# A nanobody against a YkgJ family cysteine cluster protein

A loop tryptophan, next to a short helical stretch, marked the site where a nanobody was modelled on its target, a YkgJ family cysteine cluster protein from a Leptospiraceae bacterium. All structures and binding effects described here were computed, and none was measured.

Target sequence: MPSEEDPKLFERTTVKGLRAVLSPRKSFDFSCTACGKCCRGPGSVYFTPDDLKAVEEHLGLDAAGKADLRGRLIQAEENGYYVHRAGGACRLLGSDNRCTVYPVRPLQCRTYPFWPSSFVSRTDLEALAEECPGTLKGKGRRYSLLSTARRVNKTRRQFLEAQKEPDEHFMI

Starting nanobody: QVQLQESGGGLVQPGGSLRLSCAASGTVSRFFGMGWYRQAPGKERELVASIKSDGSTEYAESVEGRFTISRDNVKNTLYLQMNSLKPEDTAMYYCRDNFWGSWGQGTQVTVSS

Computed backbone of the complex, before any changes:
């Protein structure tokens, strides 16, 4: 068991917890710098059925276009799991290092950097800042401790909703 | 949120093997993968192995080639196969969900002659 922290701090993000994690900073800051890192390299992105539908609508795809998109994105998993290729760039990354579907990017991408695990400890926050140049550099949009907590907790709720019925929405 | 329960620790001689299990109850994030961490007395918790949602793995240099992380998505269980154990592997071992940041209670591994 973690001996130095109250285990319940991991269940919800609080202002008190964030004060400890972010100290001496009084706020969190973030803006996307279009570095392309989260769209490249190892890892995967999960598209919920709703995420995929939103992308298809945003792109204005007909049936043939929808089939083509799904054939390029789908890496089969029981719950409609979709990934960009390992070692390459996401198929939706534009030549300008910007996501071509940014306004409707999947849940995983649109909730970044406000993932719960990044705000559990100072070590976790430092890892986030090393991974994403748009965090904690003083140049992004500023978020109060309360706004940050609210966003992280909203991310928790959104992912719980997305996982409640994994088999009902989409199968490959 | 997810609850994690580690098991499979124990006392083993140098060169021996153990298999750790981490049973998850609740909704485990299939989006971000999971990992095994360890903490020896007086040391900071360190990553031992992780497995991402696409099945790719990462290992600490000190355990590479000896430990294997694996995941059974049907049983919602994470495993760590530990072979060729050394006294330096003695620690409390924890599993972690990489999205929620949740930790299990830990399972003790002791390697001594």
């Amino acid at each position: 068991m973690p001996s130095e922290e109250d285990p319940k701090l991991f269940e919800r993000t609080t202002v008190k917890g964030l004060r400890a994690v972010l100290s001496p900073r009084k706020s969190f800051d973030f803006s996307c710098t279009a570095c392309g890192k989260c769209c490249r390299g190892p890892g995967s992105v999960y598209f919920t059925p709703d995420d995929l539908k939103a992308v298809e609508e945003h792109l204005g795809l007909d049936a043939a276009g929808k089939a083509d998109l799904r054939g390029r994105l789908i890496q089969a998993e029981e719950n409609g799991y979709y990934v960009h290729r390992a070692g390459g760039a996401c198929r939706l990354l534009g030549s300008d290092n910007r996501c071509t579907v940014y306004p409707v990017r999947p849940l995983q991408c649109r909730t970044y950097p406000f993932w719960p695990s990044s705000f559990v400890s100072r070590t976790d926050l430092e890892a986030l800042a090393e991974e994403c140049p748009g965090t904690l550099k003083g140049k992004g949009r500023r978020y109060s401790l309360l706004s940050t907590a609210r966003r992280v907790n909203k991310t928790r709720r959104q992912f719980l909703e997305a996982q409640k019925e994994p088999d009902e929405h989409f199968m490959i | 949120q997810v609850q994690l329960q580690e098991s499979g620790g124990g006392l083993v001689q140098p060169g021996g093997s153990l298999r750790l299990s981490c049973a998850a109850s609740g909704t485990v994030s299939r989006f971000f993968g999971m990992g095994w961490y360890r903490q020896a007395p007086g040391k900071e918790r360190e990553l031992v192995a992780s497995i991402k949602s696409d099945g790719s793995t990462e290992y600490a240099e000190s355990v590479e080639g000896r430990f294997t992380i694996s995941r059974d998505n049907v049983k919602n269980t994470l495993y760590l196969q530990m072979n060729s154990l050394k006294p330096e592997d003695t620690a409390m071992y924890y599993c972690r969900d990489n999205f929620w940041g949740s930790w299990g209670q830990g399972t003790q591994v002791t390697v001594s002659s």

Numbering ran sequentially along each chain, without an antibody scheme. In the starting model, target W115 met F32 from the nanobody's first binding loop, CDR1, and F99 from its third, CDR3. Nearby, binder W100 lay against target R156 and L160, while framework residues Q1 and W103 rested on target E11 and F10, respectively. Each variant added swaps to the running best, initially the starting nanobody.

## CDR3 and the target's helices

The variant T27D/R96T/G101D was predicted to bind much more weakly than the start. Binder R96 had formed a salt bridge with target D124, whereas T27 had only grazed target Q163, and G101 target F10, S117 and V120. Removing a positive charge while adding carboxylates may have disfavored an approach to the acidic D124. The variant had no reliable placement, so its new contacts were unknown.

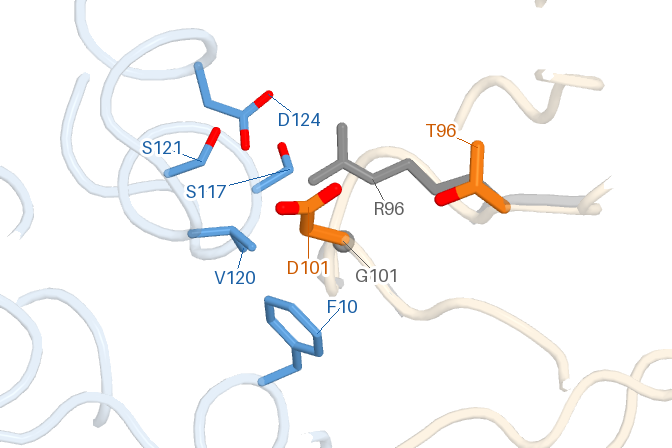
G101D and R96T laid onto the earlier pose near target F10, S117, V120 and D124, with old side chains gray, new ones orange and target residues blue. Each close-up shows one of several predicted models, with close polar atoms joined by dashes; some don't hold up in repeat predictions, and the text doesn't count them.

With S29P/S53N/R96E, predicted affinity decreased sharply. The serines had made only glancing contacts, S29 with target Q163 and S53, in CDR2, with target S44. No dependable complex emerged, but glutamate at 96 would have turned attraction to target D124 into repulsion. Proline might also have restricted the CDR1 backbone.

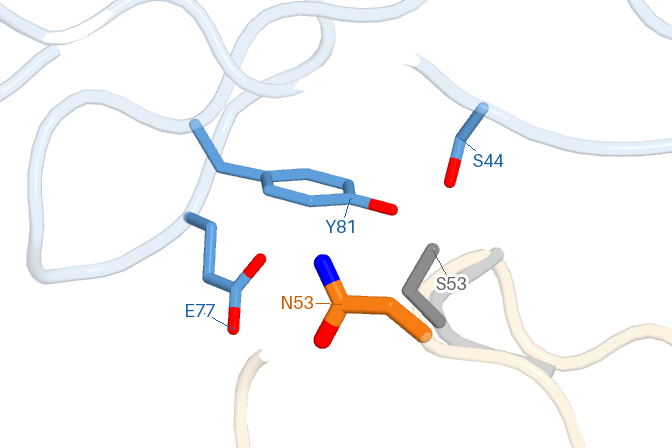
S53N laid onto the earlier pose beside target S44, E77 and Y81.

S29I/F99R was computed to be strongly unfavorable. Binder F99 had nestled among target W115, P116, T155 and F159, with its backbone hydrogen-bonded to target S117. The variant could not be placed with confidence. A charged arginine probably suited this largely nonpolar pocket poorly, although the bulkier residue at 29 could have contributed.

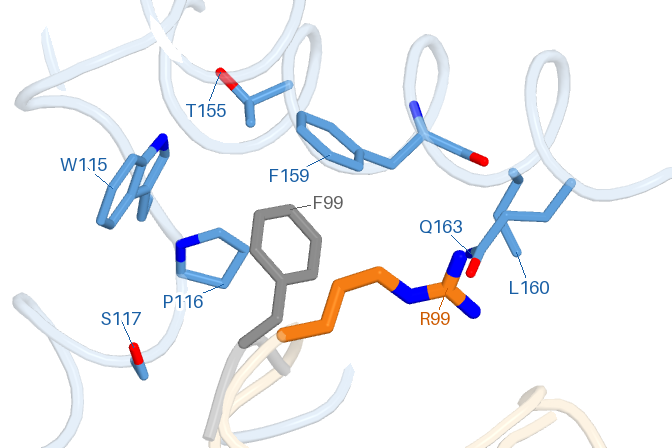
F99R overlaid on the earlier pose among target W115, P116, S117, T155 and F159.

The pair F32H/F99I was predicted to impair binding severely. Binder F32 had lain against target Q108, W115 and F159, sharing part of the surface that F99 covered. Histidine made position 32 more polar, and isoleucine kept 99 hydrophobic without a flat ring. With no trustworthy model of the complex, poorer packing around target W115 remained an inference.

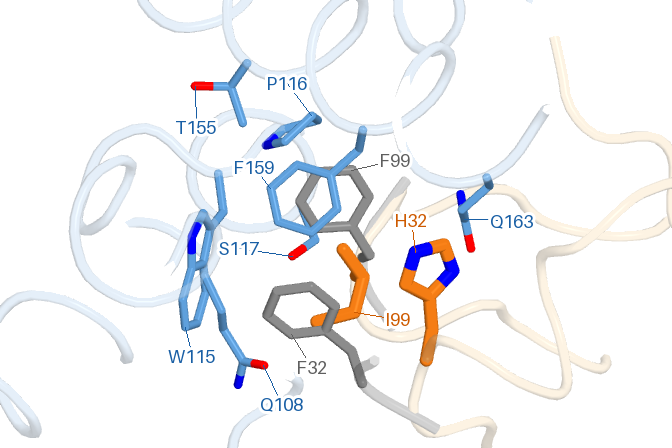
F99I and F32H laid onto the earlier pose near target Q108, W115, P116 and F159.

For S53M/F99T, the prediction was far weaker binding, with no settled binding geometry. Small, polar threonine seemed unlikely to fill the space between target W115 and F159. Methionine at 53 was not tested separately, but the recurring losses with different replacements suggested that binder F99's ring mattered.

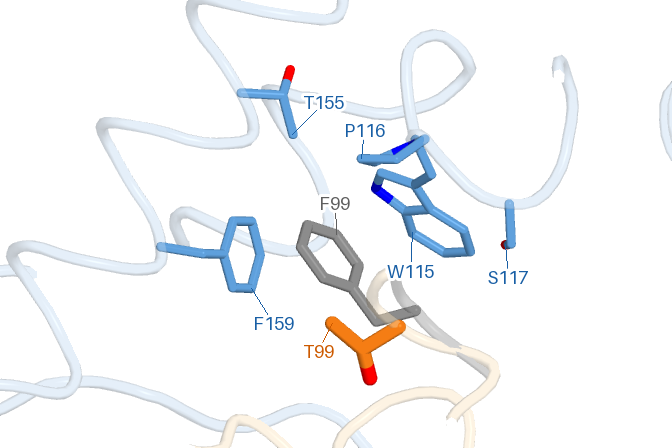
F99T overlaid on the earlier pose among target W115, P116, S117, T155 and F159.

## CDR1 and its surroundings

F31V/F32N was predicted to bind far worse, leaving the start as the running best. Binder F31 had packed against target Y46, F159 and Q163, beside the patch covered by F32. Replacing both rings with smaller side chains plausibly removed too much nonpolar surface at once, though the modelled complex was too uncertain to show this.

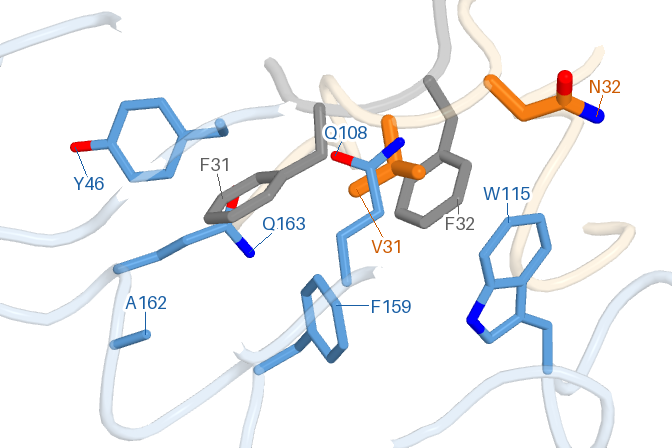
F31V and F32N laid onto the earlier pose near target Y46, W115, F159 and Q163.

With T27V/R30Y, predicted affinity increased, and this variant became the running best. Binder V27 packed against target Q163, which threonine had only brushed. R30 had made a salt bridge with target E77 and a backbone hydrogen bond to Q163, whereas Y30 simply leaned on Q163. The nanobody shifted, and its D54 gained a hydrogen bond to the backbone of target G43. Together these gains apparently outweighed the salt bridge, a kind of contact that can be worth little when exposed to water.

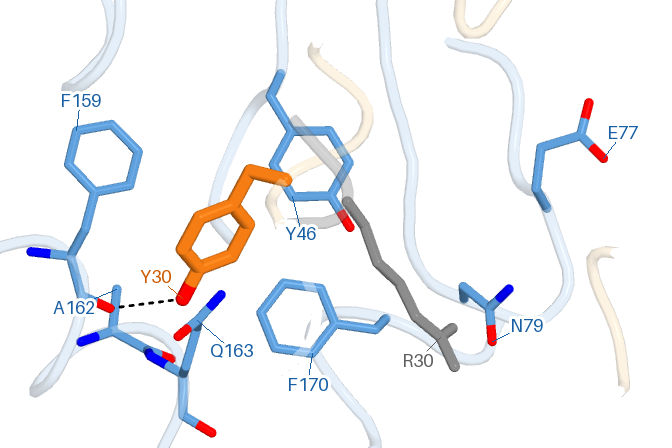
R30Y with target Y46, E77, N79, F159 and Q163.

V28T/S53H was computed to be unfavorable against the new running best. Binder V28 had made a backbone hydrogen bond to target Q163, but T28 kept no stable contact. As the pose moved, position 53 exchanged light contact with target S44 and Y82 for an equally faint one with target E131. Threonine has the same backbone as valine, so the bond was presumably lost through repositioning.

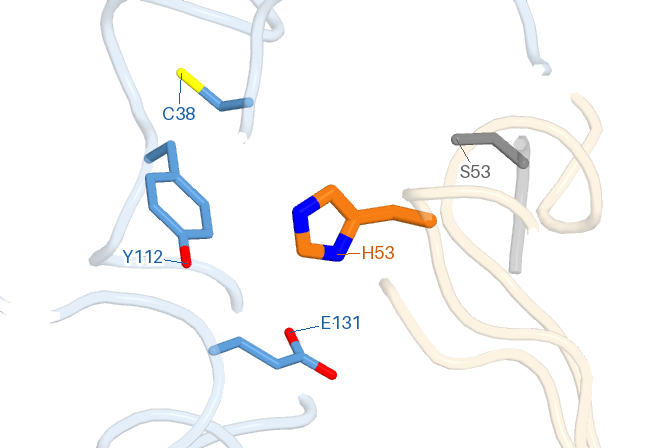
S53H near target C38, Y112 and E131, with the old binder laid onto the new pose.

The variant V28T/F32L was predicted to bind more weakly. Binder T28 lost the hydrogen bond to target Q163 and merely skimmed it. L32 retained packing on target W115 but gave up Q108 and F159. A new hydrogen bond from binder S53 to the backbone of target S44 evidently did not compensate. Either swap could have been responsible.

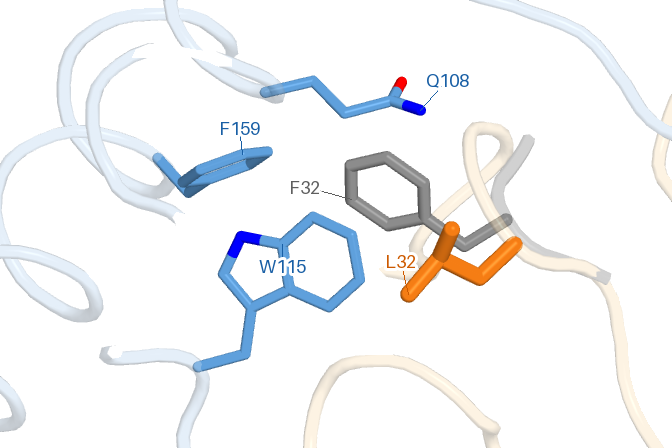
F32L beside target Q108, W115 and F159.

F32L/N98E was predicted to improve binding, and both swaps were carried forward. Binder L32 again packed only on target W115, while E98 in CDR3 preserved the backbone hydrogen bond that asparagine had made to target S117. The gains appeared elsewhere, with binder Y30 settling against target N79 and binder D54 against target H84. Contacts at the swapped positions did not explain the improvement. Leucine was nevertheless acceptable at 32, which cast more suspicion on V28T in the preceding variant.

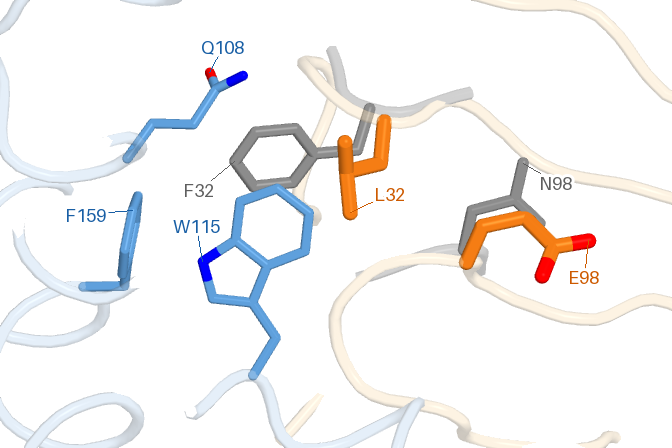
F32L and N98E with target Q108, W115 and F159.

Predicted affinity decreased greatly with V28T/F31T. In the running best, binder V28 only grazed target Q163, but F31 lay against target Y46, Y82, Q108 and F159. No credible pose was found for the variant. Losing that broad aromatic contact with nothing to replace it may have compounded a cost from T28.

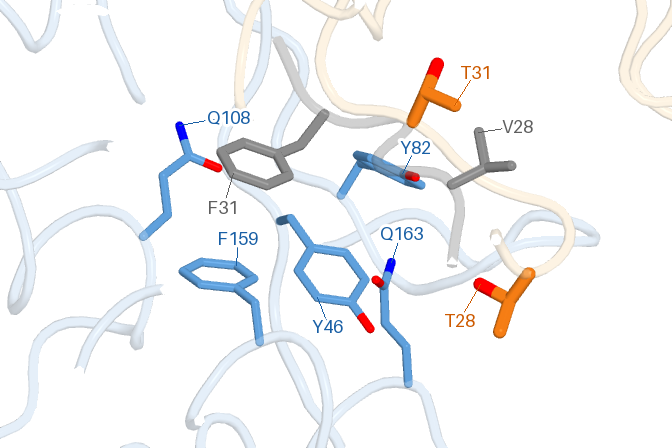
F31T and V28T laid onto the earlier pose near target Y46, Y82, Q108, F159 and Q163.

## CDR1 and CDR3 side by side

V27L/R96K was predicted to bind much worse. Binder V27 had rested on target L160 and Q163, and R96 had still paired with target D124. Both swaps were chemically conservative, yet the complex could no longer be modelled reliably. Lysine kept the charge but may have lacked arginine's reach and hydrogen-bonding geometry, or the longer leucine may have fitted poorly.

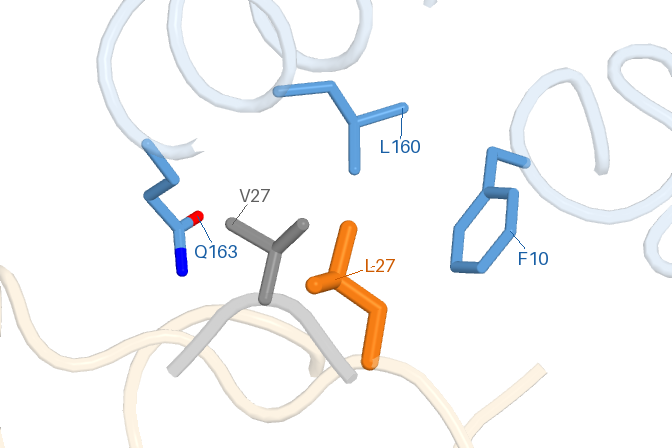
V27L beside target F10, L160 and Q163.

The swaps F31L/G101T were computed to be highly unfavorable, and the nanobody's position became uncertain. Leucine removed the ring that had met target Y46, Y82, Q108 and F159. Binder G101 had scarcely contacted target S117 and V120, but glycine fits tight spaces and unusual backbone angles, so branched threonine could have distorted CDR3. The two effects could not be separated.

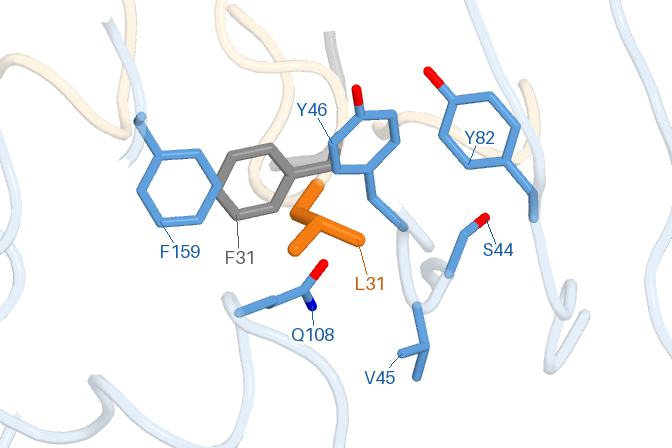
F31L overlaid on the earlier pose among target Y46, Y82, Q108 and F159.

## CDR2 and the target's strands

With V28L/D54S, predicted affinity decreased steeply. Binder L28 brushed target Q163 much as valine had. D54, however, had hydrogen-bonded to the backbone of target G43 and A86 and packed against G43 and H84, whereas S54 only skimmed target P42, S44 and R85. The pose changed, and binder K52 lost its packing on target P42 and G43. Serine probably could not replace the carboxylate as an anchor for CDR2.

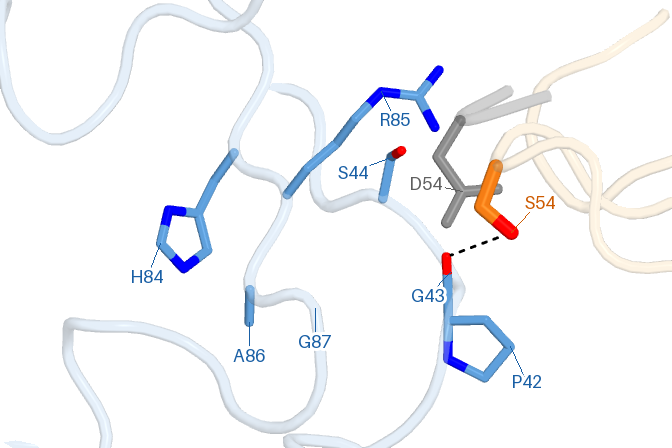
D54S among target P42, G43, S44, H84, R85 and A86.

V27Y/V28I/D54A was predicted to impair binding greatly. Binder Y27 kept target L160 and reached P166 in place of Q163, while I28 had no lasting contact. A54, unable to make side-chain hydrogen bonds, lay only loosely near target S44 and Y46. In the shifted complex, binder K52 left target G43 and binder S53 lost its hydrogen bond to target S44. Again, removing the aspartate coincided with its neighbors coming loose.

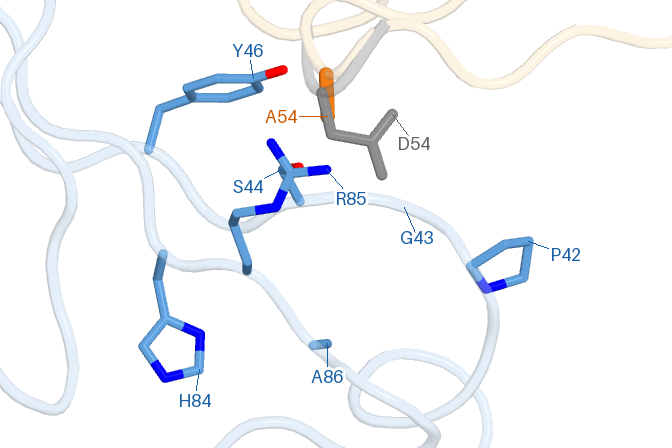
D54A with target G43, S44, Y46, H84 and A86.

The variant F31T/S53H/E58N was predicted to bind more tightly and became the running best. Binder S53 had hydrogen-bonded to target S44 and packed on Y82. H53 kept these contacts, added a hydrogen bond to target E77, and also packed against target S44 and H84. T31 gave up the phenylalanine's contacts, and position 58 made no steady contact before or after. Elsewhere, binder Y30 gained packing on target Y82, and binder S102 a hydrogen bond to target E11.

Histidine's polar ring plausibly suited this mixed polar and aromatic surface well enough to offset losing F31, although no swap was isolated. F31T and S53H had each lowered predicted affinity when paired with V28T, so their value seemed to depend on the accompanying swaps.

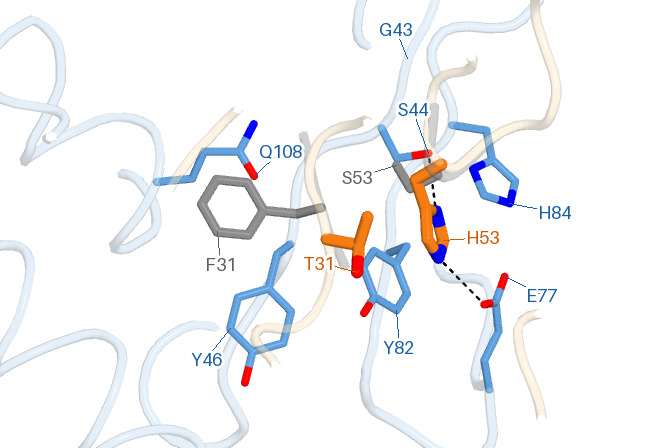
S53H and F31T with target S44, Y46, E77, Y82 and H84.

V28Q/D54M/S56Y was predicted to bind far more weakly. Binder Q28 traded the backbone hydrogen bond to target Q163 for packing on Y46 and F159. M54 left target G43 and H84 for C38 and E131, and Y56 lost serine's light touch on target P42 and G43. The nanobody moved, bringing its H53 onto target W115 while its Q1 lost target E11 and its V27 lost target L160. The new contacts probably reflected a displaced binder that had lost its CDR2 anchor.

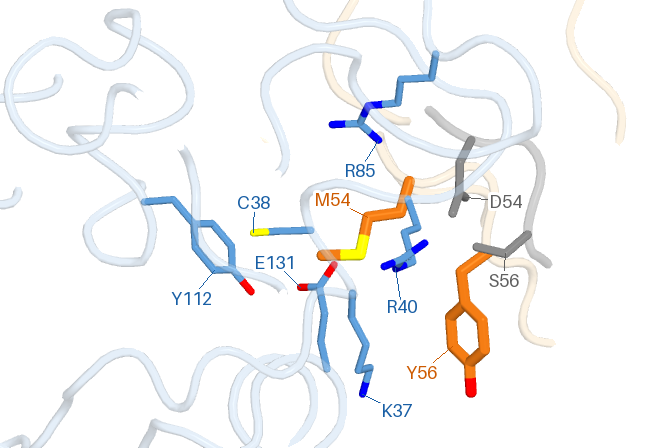
D54M and S56Y near target C38, R40, R85 and E131, with the old binder laid onto the new pose.

## The whole interface

The best design overall carried T27V/R30Y/F31T/F32L/S53H/E58N/N98E. It was predicted to bind far better than the start, with a confidently modelled interface.

Final nanobody: QVQLQESGGGLVQPGGSLRLSCAASGVVSYTLGMGWYRQAPGKERELVASIKHDGSTNYAESVEGRFTISRDNVKNTLYLQMNSLKPEDTAMYYCRDEFWGSWGQGTQVTVSS

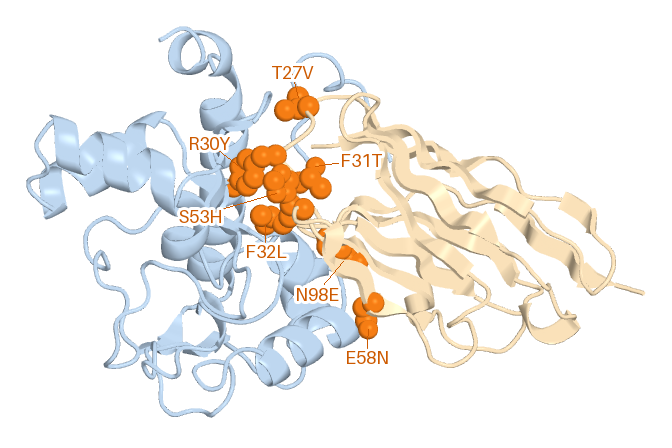
The whole final complex, with the target pale blue, the binder pale orange and side chains that differ from the start as orange spheres.

In CDR3, the predictions favored an aromatic F99 among target W115, P116, T155 and F159, backbone hydrogen bonds from positions 98 and 99 to target S117, and arginine at 96 opposite target D124. Binder W100 covered target P116, R156, F159 and L160, and binder Q1 held the target's L9 to E11 loop, though neither was varied. In CDR2, they favored aspartate at 54 against the backbone of target G43 and, in the final combination, histidine at 53 against target S44, E77, Y82 and H84. The preferred CDR1 had compact valines at 27 and 28, tyrosine at 30 on target Y82, and a hydrophobic residue at 32 on target W115.

Because swaps always came in groups, each preference remained an inference. The predictions argued against replacing binder V28, D54, R96 or F99, even conservatively where that was tried, against adding a side chain at G101, and against removing the ring at 31 without gaining contacts elsewhere.